The starting design is a 121-residue nanobody against a CENP-V/GFA domain-containing protein, and it reaches the target with all three CDR loops.

Target sequence: MAGSHTVGCACGALELELQGEPFGVVECLCGDCRTAGALIESLPGAPPALDERSASRFVLYRKDRVACRKGGEHLRDHRLTPASPTRRLVATCCNSAMLLDFTKGHWVSLYAPRWPEAERPRAEMRIQTASLPDPSALPGDIPNHRGFGLGFAFRMLRAFAAMGFRNPGLPLGGAPIEIPTPPGAA

Starting nanobody: QVQLQESGGGLVQAGGSLRLSCTYSGQTFGIHKLGWFRQAPGKERETVATIRHSGTYTQYADAVKGRFTISRDNAKDTVYLEMNSLKPEDTAVYYCASIYLIYRGGEKINWGQGTQVTVSS

Folding the sequences together gives this model.
């Protein structure tokens, strides 16, 4: 049965409402997710965005299932490069990483740390593990896929079909946040 | 660039203790982890301990677990290595390092100049 959930930034000033269940929960190990997560974590007072293995655990929702209840004025866009179609929304009131928005896709990837620990969704698979120096060091508790894997791709396609093959925009954020990159990190 | 300055090395008898300090300055923004590495003469540099920028998630080499503790003081931009129950095999040059995640999945490590730790038997 579908219900609604609320997730918020660390200080409580921003709240997102999520309708129904996520269509997947993944740990992403790609280089961009690791780098962007580390940059956001370097902001003053920022809560963790990455786990102990530097993975981003993402809770995947269709874009039409995510709305802002309050505090949307705190959201800013972080892009690794100015032209990137991928933006990460940061709640600048407390520098919480809230979600990753691939602007050409139909879904958002919500950062799992926004759930209280007792309610935090568990990852079903790891993706993009080829970006690690040693993927074989990962535990075997859940599937580890070098790329996206067929399971992830199928979930994305099924969610897309359920949306009638629409790619709506996410009407959140828009103003940028600049996070300086260290020399040589690009 | 980030600049790393180690201190606190020296000569100590086996069983003794030392605390190493590393201050970091300059362009410190974006550091993912800080750590201590060591290199004995004729050997490869090895990880001793790392700590996440936020002060969470520590990792230790097996040879030092239970004896060494890494910590950070965010207000002073300083990372510490408390070394207890020192053994002659801990003798090495100890390097502070800042660790960045680079785009497309690598790590970039910036090194300090090192501080000598000598443990006599």
């Amino acid at each position: 049965m579908a219900g609604s959930h609320t997730v918020g930034c660390a200080c409580g000033a921003l709240e997102l409402e999520l309708q129904g269940e996520p269509f997947g929960v993944v740990e992403c190990l790609c280089g961009d997710c690791r780098t962007a997560g580390a940059l956001i974590e370097s902001l003053p007072g920022a809560p963790p965005a990455l786990d102990e293995r530097s993975a981003s655990r993402f809770v995947l929702y269709r874009k039409d299932r995510v709305a802002c209840r309050k505090g949307g004025e705190h959201l800013r866009d972080h892009r690794l490069t100015p032209a990137s179609p991928t933006r990460r929304l940061v709640a600048t009131c407390c520098n919480s990483a809230m979600l990753l928005d691939f602007t050409k896709g139909h879904w958002v990837s919500l950062y799992a740390p926004r759930w209280p620990e007792a309610e935090r969704p568990r990852a079903e698979m790891r993706i993009q593990t080829a970006s690690l120096p040693d993927p074989s060091a990962l535990p075997g508790d859940i599937p580890n896929h070098r790329g996206f894997g067929l399971g992830f791709a199928f979930r994305m396609l099924r969610a897309f079909a359920a949306m009638g093959f629409r790619n709506p925009g996410l009407p959140l954020g828009g103003a940028p946040i600049e996070i300086p990159t260290p020399p040589g990190a690009a | 660039q980030v600049q790393l300055q180690e201190s606190g090395g020296g000569l100590v008898q086996a069983g003794g203790s030392l605390r190493l300090s590393c201050t970091y300055s300059g362009q410190t923004f974006g550091i993912h982890k800080l750590g201590w590495f060591r290199q004995a003469p004729g050997k490869e540099r090895e990880t001793v301990a790392t700590i996440r920028h936020s002060g969470t998630y520590t990792q230790y080499a097996d040879a030092v677990k239970g004896r060494f503790t890494i910590s950070r003081d965010n207000a002073k931009d300083t990372v510490y290595l408390e070394m207890n129950s020192l053994k002659p095999e801990d003798t090495a040059v100890y390097y502070c390092a800042s660790i960045y995640l680079i785009y497309r999945g690598g790590e970039k490590i910036n090194w300090g100049q090192g501080t000598q730790v000598t443990v006599s038997s």

Both chains are numbered sequentially, with no antibody scheme. In CDR1, Q27 and F29 lie against the target's proline-rich tail, and H32 meets target A38 and S54. In CDR2, R52 forms a salt bridge with target E41, while Y57 rests on target D51 and E52. CDR3 spans target R34, T35, L80 and the tail.

All structures and binding effects here are computed, not measured. Each step modifies the incumbent, the best design so far, and edits always name binder residues.

Q: What does F29Y, in CDR1, do to the starting design?

A: Predicted affinity rises sharply, and F29Y is carried forward. F29 packs against target I179 and P180. Y29 keeps I179, reaches target L39 and L43, and hydrogen-bonds to target H78. Tyrosine probably suits this spot because its ring covers nonpolar side chains while its hydroxyl finds a polar partner.

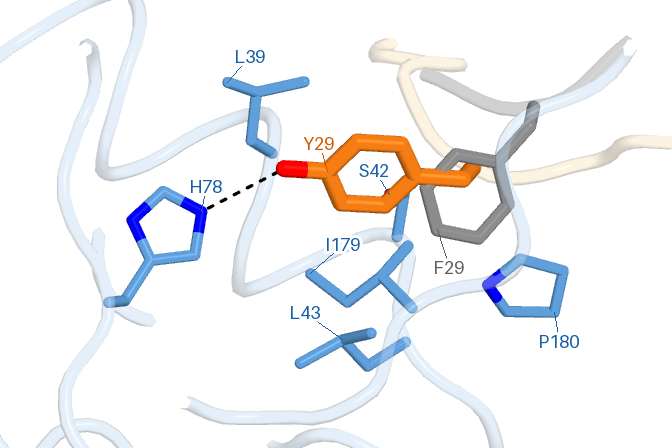
F29Y near target L39, L43, H78 and I179, with the old side chain gray, the new one orange and target residues blue. Dashes in these pictures mark polar contacts in a single prediction; the text goes by what most predictions agree on, which may be fewer bonds.

Q: How does G30P, next door, compare with the new incumbent?

A: It underperforms in silico. The backbone of G30 hydrogen-bonds to target S42. Proline trades that bond for packing on target L39, S42 and P180, but the pose shifts and binder Y29 leaves L39 and L43. The rigid ring may reshape the loop at its neighbor's expense.

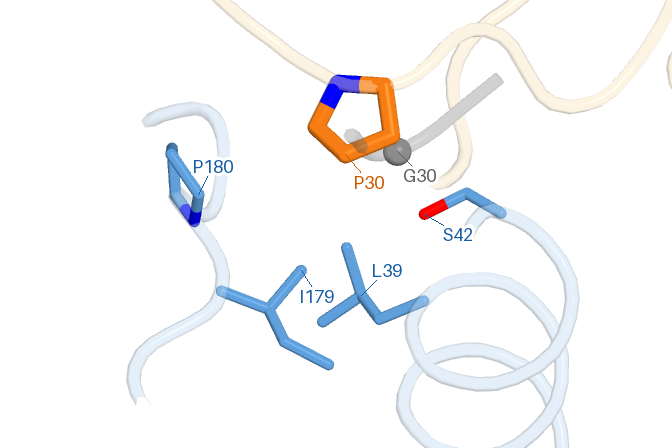
G30P with target L39, S42 and P180.

Q: What about an acidic side chain there, G30D?

A: This edit is predicted to be strongly deleterious. D30 loses glycine's bond and only grazes target L39 and P182, nonpolar neighbors that offer a charge little. Binder Y29 also loses its bond to target H78.

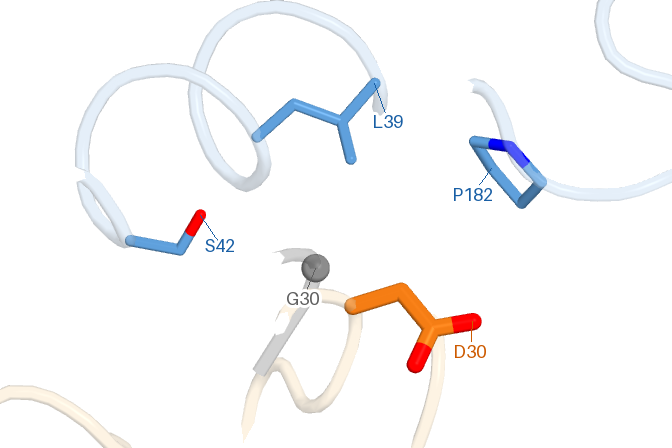
G30D with target L39, S42 and P182.

Q: How does an aromatic ring fare, with G30Y?

A: Predicted affinity falls. Y30 packs on target L39 and the tail from P180 to P183, hydrogen-bonding to the T181 backbone. Yet the pose moves and binder Y29 parts from target L39 and L43, so the new contacts seem to displace useful ones.

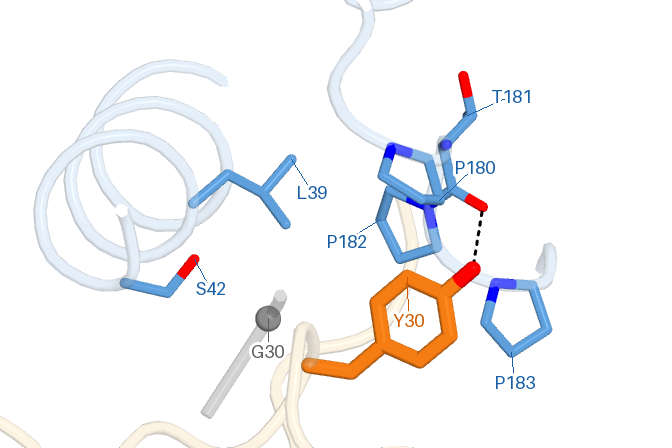
G30Y with target L39 and P180 through P183.

Q: What does S54W do in CDR2?

A: It is predicted to be neutral, and the incumbent stays. Binder S54 touches target P48, whereas tryptophan packs on target L43 and P44 and hydrogen-bonds to the E41 and L43 backbones. Binder R52 loses its bond to the target E52 backbone, so gains and losses may cancel.

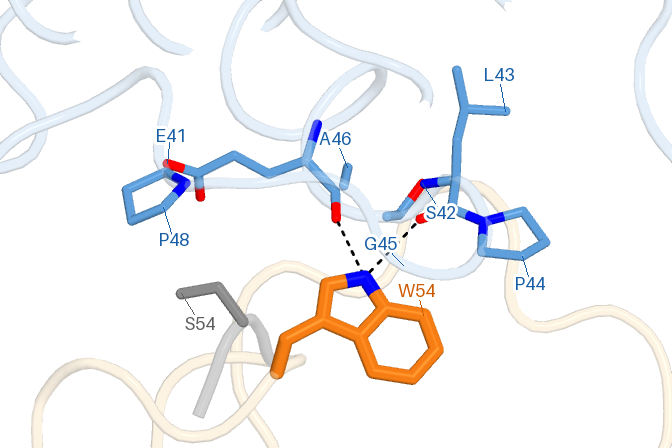
S54W with target E41, L43, P44 and P48.

Q: What follows from R52Y+Y103H, in CDR2 and CDR3?

A: The pair underperforms badly in silico. Y52 retains bonds to the target D51 and E52 backbones and adds target S54, but cannot form the salt bridge to E41. H103 exchanges packing on target G31 for hydrogen bonds to target D32 and T35. The missing charge is a plausible cause, though this step cannot separate the edits.

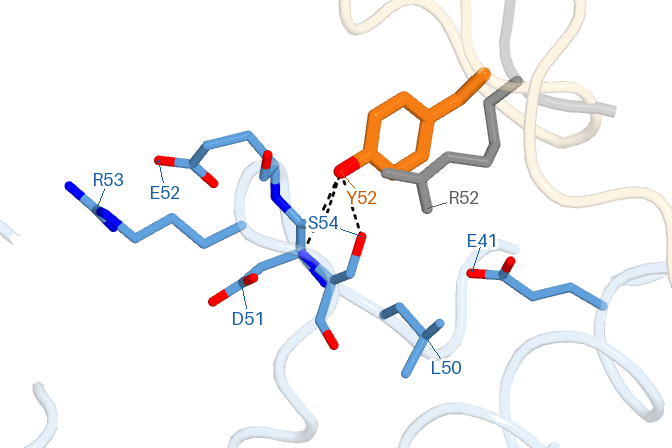
R52Y with target E41, D51, E52 and S54.

Q: What happens with Y103Q?

A: Predicted affinity holds about level, and the edit is not kept. In place of tyrosine's contact with target G31, glutamine hydrogen-bonds to target D32 and packs on T35 and A186. That may offset binder Y29 losing target L39 and H78.

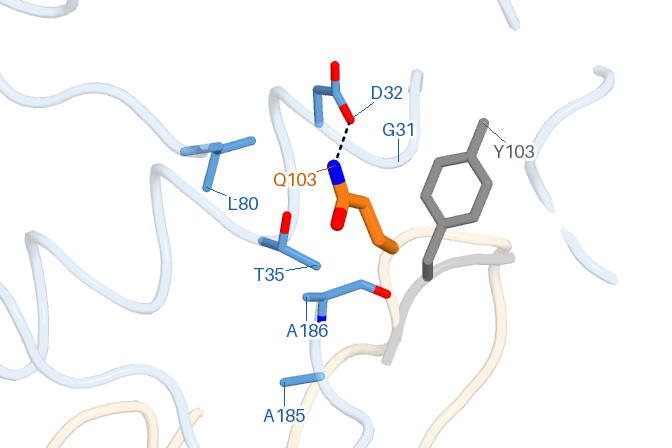
Y103Q with target G31, D32, T35 and A186.

Q: How does Q27W, in CDR1, perform?

A: It is predicted to be deleterious. Q27 bonds to the target P180 backbone and touches P182. Tryptophan covers P180 through P183 and bonds to the T181 backbone instead. Aromatic rings generally pack well on prolines, but binder Y29 loses target L39, L43 and H78, which may cost more.

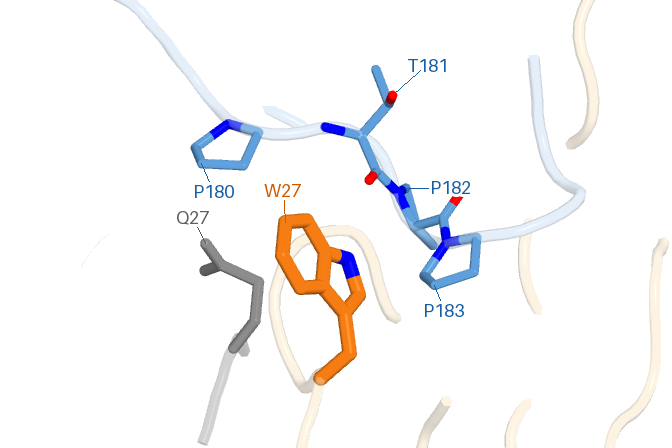
Q27W with target P180 through P183.

Q: What does a neutral polar side chain do, with G30Q?

A: Predicted affinity falls steeply. Q30 gives up glycine's bond to target S42, packs on L39 and P182, and bonds to the P180 and T181 backbones. As with tyrosine here, the pose shifts and binder Y29 leaves target L39 and L43, suggesting that an added side chain disturbs this arrangement.

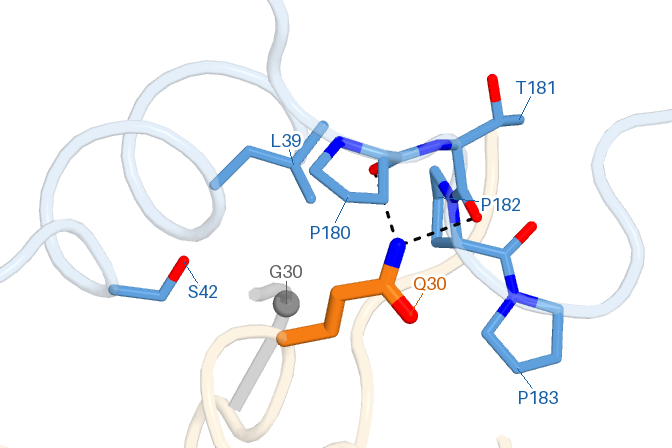
G30Q with target L39, S42, P180 and T181.

Q: What does R52Y do alone?

A: It is predicted to be strongly deleterious. The variant cannot be placed reliably on the target, so its contacts are unknown. Since both designs carrying Y52 fare poorly, arginine's positive charge beside target E41 probably helps anchor the binder.

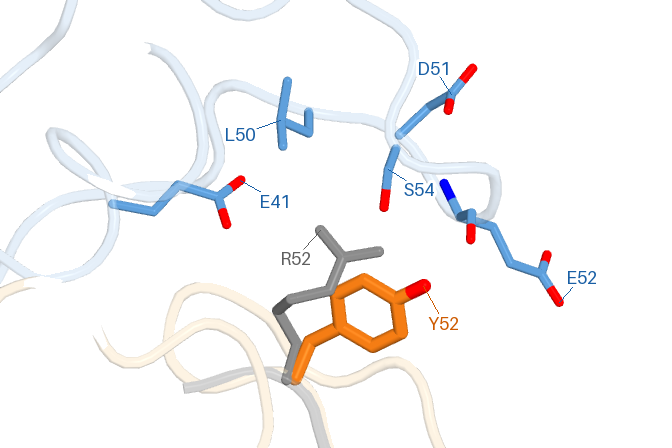
R52Y, overlaid on the earlier design's pose, with target E41, D51 and E52.

Q: How does L101M, in CDR3, compare?

A: It outperforms the incumbent in silico and joins F29Y. Leucine packs on target R34 and A38, and methionine keeps both while adding T35. Its flexible, unbranched chain may fit the helix surface more closely. Nearby, binder Y103 gains packing and a hydrogen bond at target L80, and binder G105 forms a backbone bond with target G31.

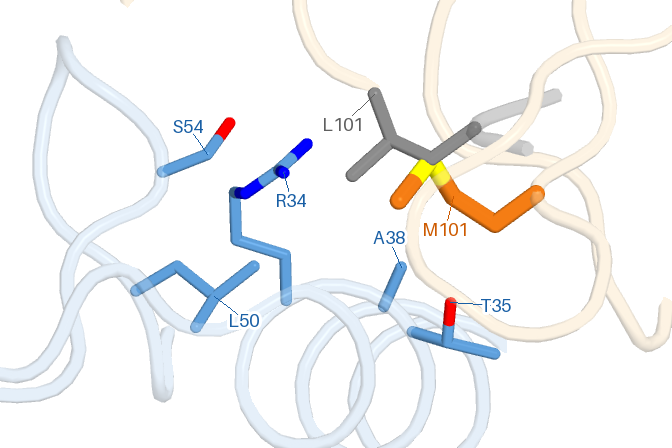
L101M with target R34, T35 and A38.

Q: What comes of I102V+R104G, in the same loop?

A: The pair is predicted to be neutral and is not kept. V102 preserves the backbone hydrogen bond to target T35. Binder R104 only brushes target G31, D32, R34 and T35, and glycine does about as little. Neither original side chain appears essential.

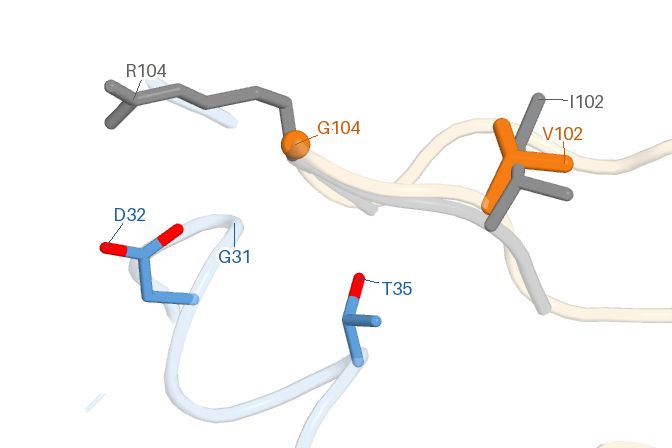
I102V+R104G with target G31, D32 and T35.

Q: What about a larger residue there, I102Y?

A: Predicted affinity falls. Y102 keeps the backbone bond to target T35 and adds packing on G184 and A185, but binder Y29 loses target L39, H78 and I179. A bulky ring against the tail may disturb how CDR1 sits.

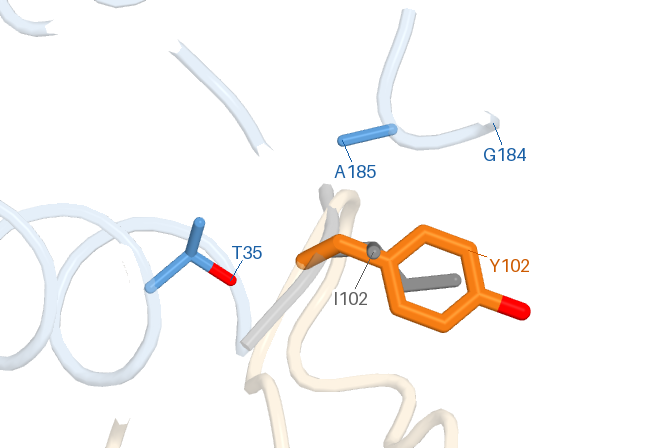
I102Y with target T35, G184 and A185.

Q: How does Y29L, in CDR1, fare?

A: This edit underperforms in silico. Y29 packs on target L39, L43, I179 and P182 and bonds to H78, while leucine touches just L43 and P180. Nonpolar character alone seems insufficient, since leucine lacks tyrosine's reach and, like phenylalanine, its hydroxyl.

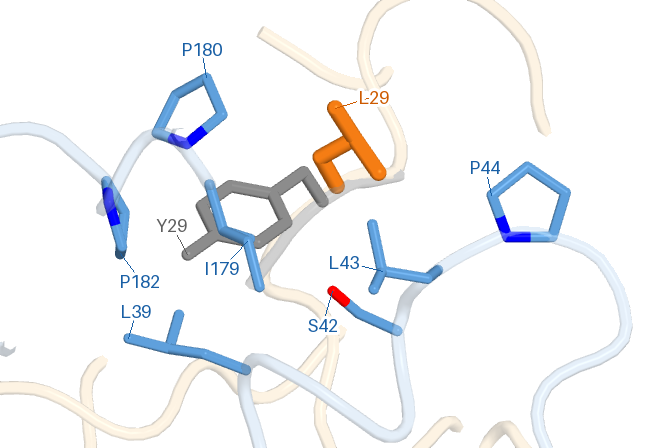
Y29L with target L39, L43, I179 and P180.

Q: What does leucine do one position along, with G30L?

A: The predicted effect is strongly deleterious. L30 exchanges glycine's bond to target S42 for packing on P180, and binder Y29 loses target L39, L43 and H78. As with the other single edits here, changing the glycine appears to unsettle its neighbor.

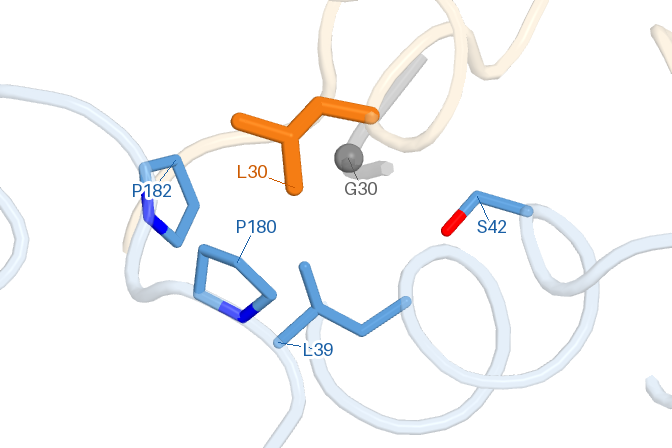
G30L with target L39, S42 and P180.

Q: What is the effect of G30P+R104G, across CDR1 and CDR3?

A: The pair is predicted to be beneficial and is carried forward. P30 swaps the backbone bond for packing on target S42 and P180, while G104 makes no lasting contact. The pose shifts, and binder Y29 moves from target L39, L43 and H78 onto P180 and T181. Binder Y103 now packs on target L39, H78, L80 and T181, bonding to H78 and the I179 backbone.

G30P alone underperformed before L101M was present, and R104G was part of a neutral pair, so neither earns sole credit. One possibility is that a more flexible CDR3 lets Y103 fill the site that Y29 vacates.

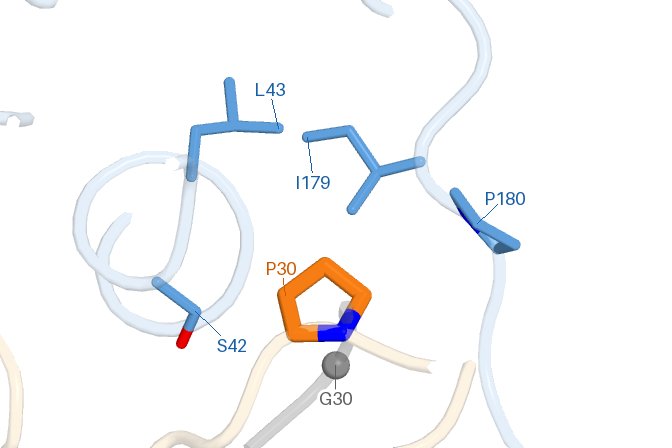
G30P with target S42, I179 and P180, the old binder overlaid on the new pose.

Q: How does Y103L+G105S, in CDR3, perform?

A: Predicted affinity drops sharply. L103 retains target L80 and T181 but loses L39, H78 and tyrosine's hydrogen bonds. S105, like the glycine before it, makes only glancing contact, and the pose shifts. Losing the tyrosine is the likelier cause, although the edits are not tested separately.

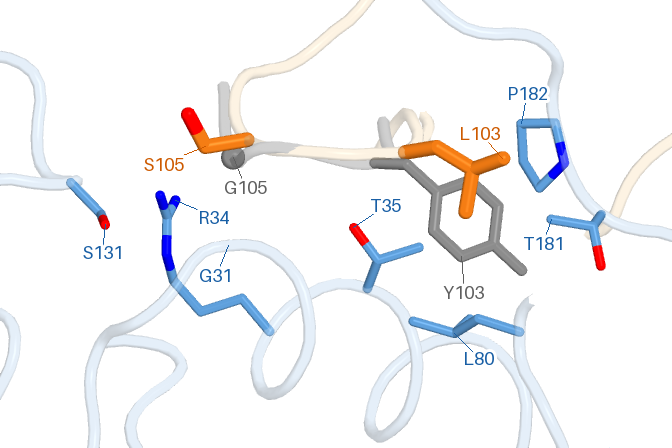
Y103L+G105S with target G31, R34, L80 and T181, the old binder overlaid on the new pose.

Q: What happens with Y29K+S54A, in CDR1 and CDR2?

A: The pair underperforms the incumbent in silico. Y29 lies along target P180, T181 and P182, whereas lysine finds no stable contact. A54 touches target E41 just as serine does. The pose shifts, and binder P30 leaves target S42 and P180. The lost ring on the prolines may be responsible, but neither edit is isolated.

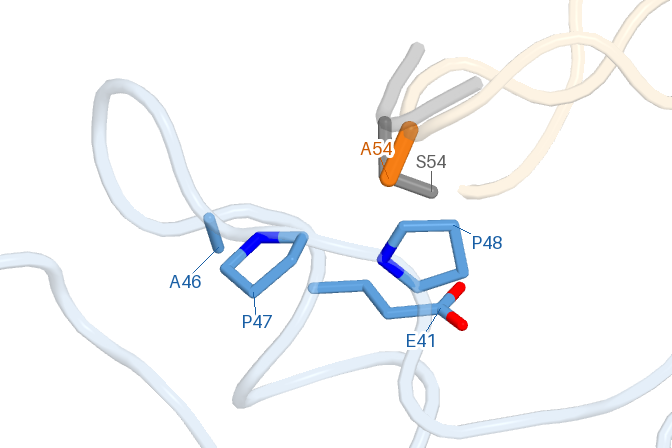
S54A with target E41, A46, P47 and P48.

The best design overall carries F29Y+G30P+L101M+R104G. It far outperforms the start in silico, and its interface is modelled with confidence.

Final nanobody: QVQLQESGGGLVQAGGSLRLSCTYSGQTYPIHKLGWFRQAPGKERETVATIRHSGTYTQYADAVKGRFTISRDNAKDTVYLEMNSLKPEDTAVYYCASIYMIYGGGEKINWGQGTQVTVSS

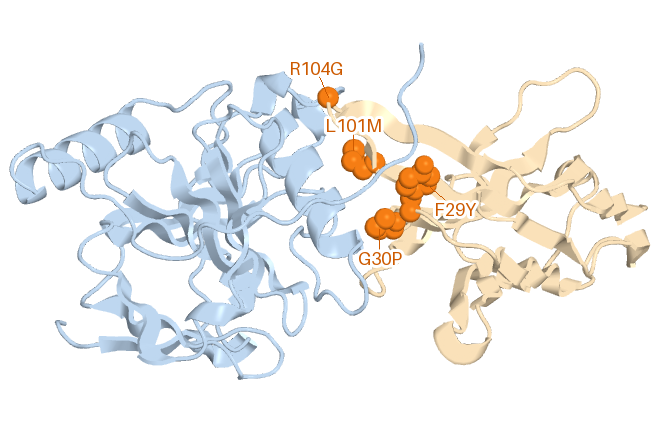
The final complex, with the target pale blue, the binder pale orange and side chains that differ from the start shown as orange spheres.

For this target, the predictions favor a tyrosine at the site around target L39, H78 and I179, where it can both pack and hydrogen-bond. Binder Y29 fills that role early, and Y103 does so in the final pose, with Y29 resting on the proline-rich tail. They also favor a positive arginine at binder position 52, facing target E41, and a flexible, nonpolar methionine at 101, against the helix bearing target T35, A38 and L39. Binder position 30 prefers glycine, or proline when accompanied by M101 and G104. Binder positions 54 and 104 appear more tolerant.

The changes to avoid, by these predictions, are aspartate, glutamine, leucine or tyrosine at binder position 30, large aromatics at 27 or 102, tyrosine at 52, and giving up either interface tyrosine. Extra contacts with the target's tail often accompany lower predicted affinity, so each new contact should be weighed against those it displaces.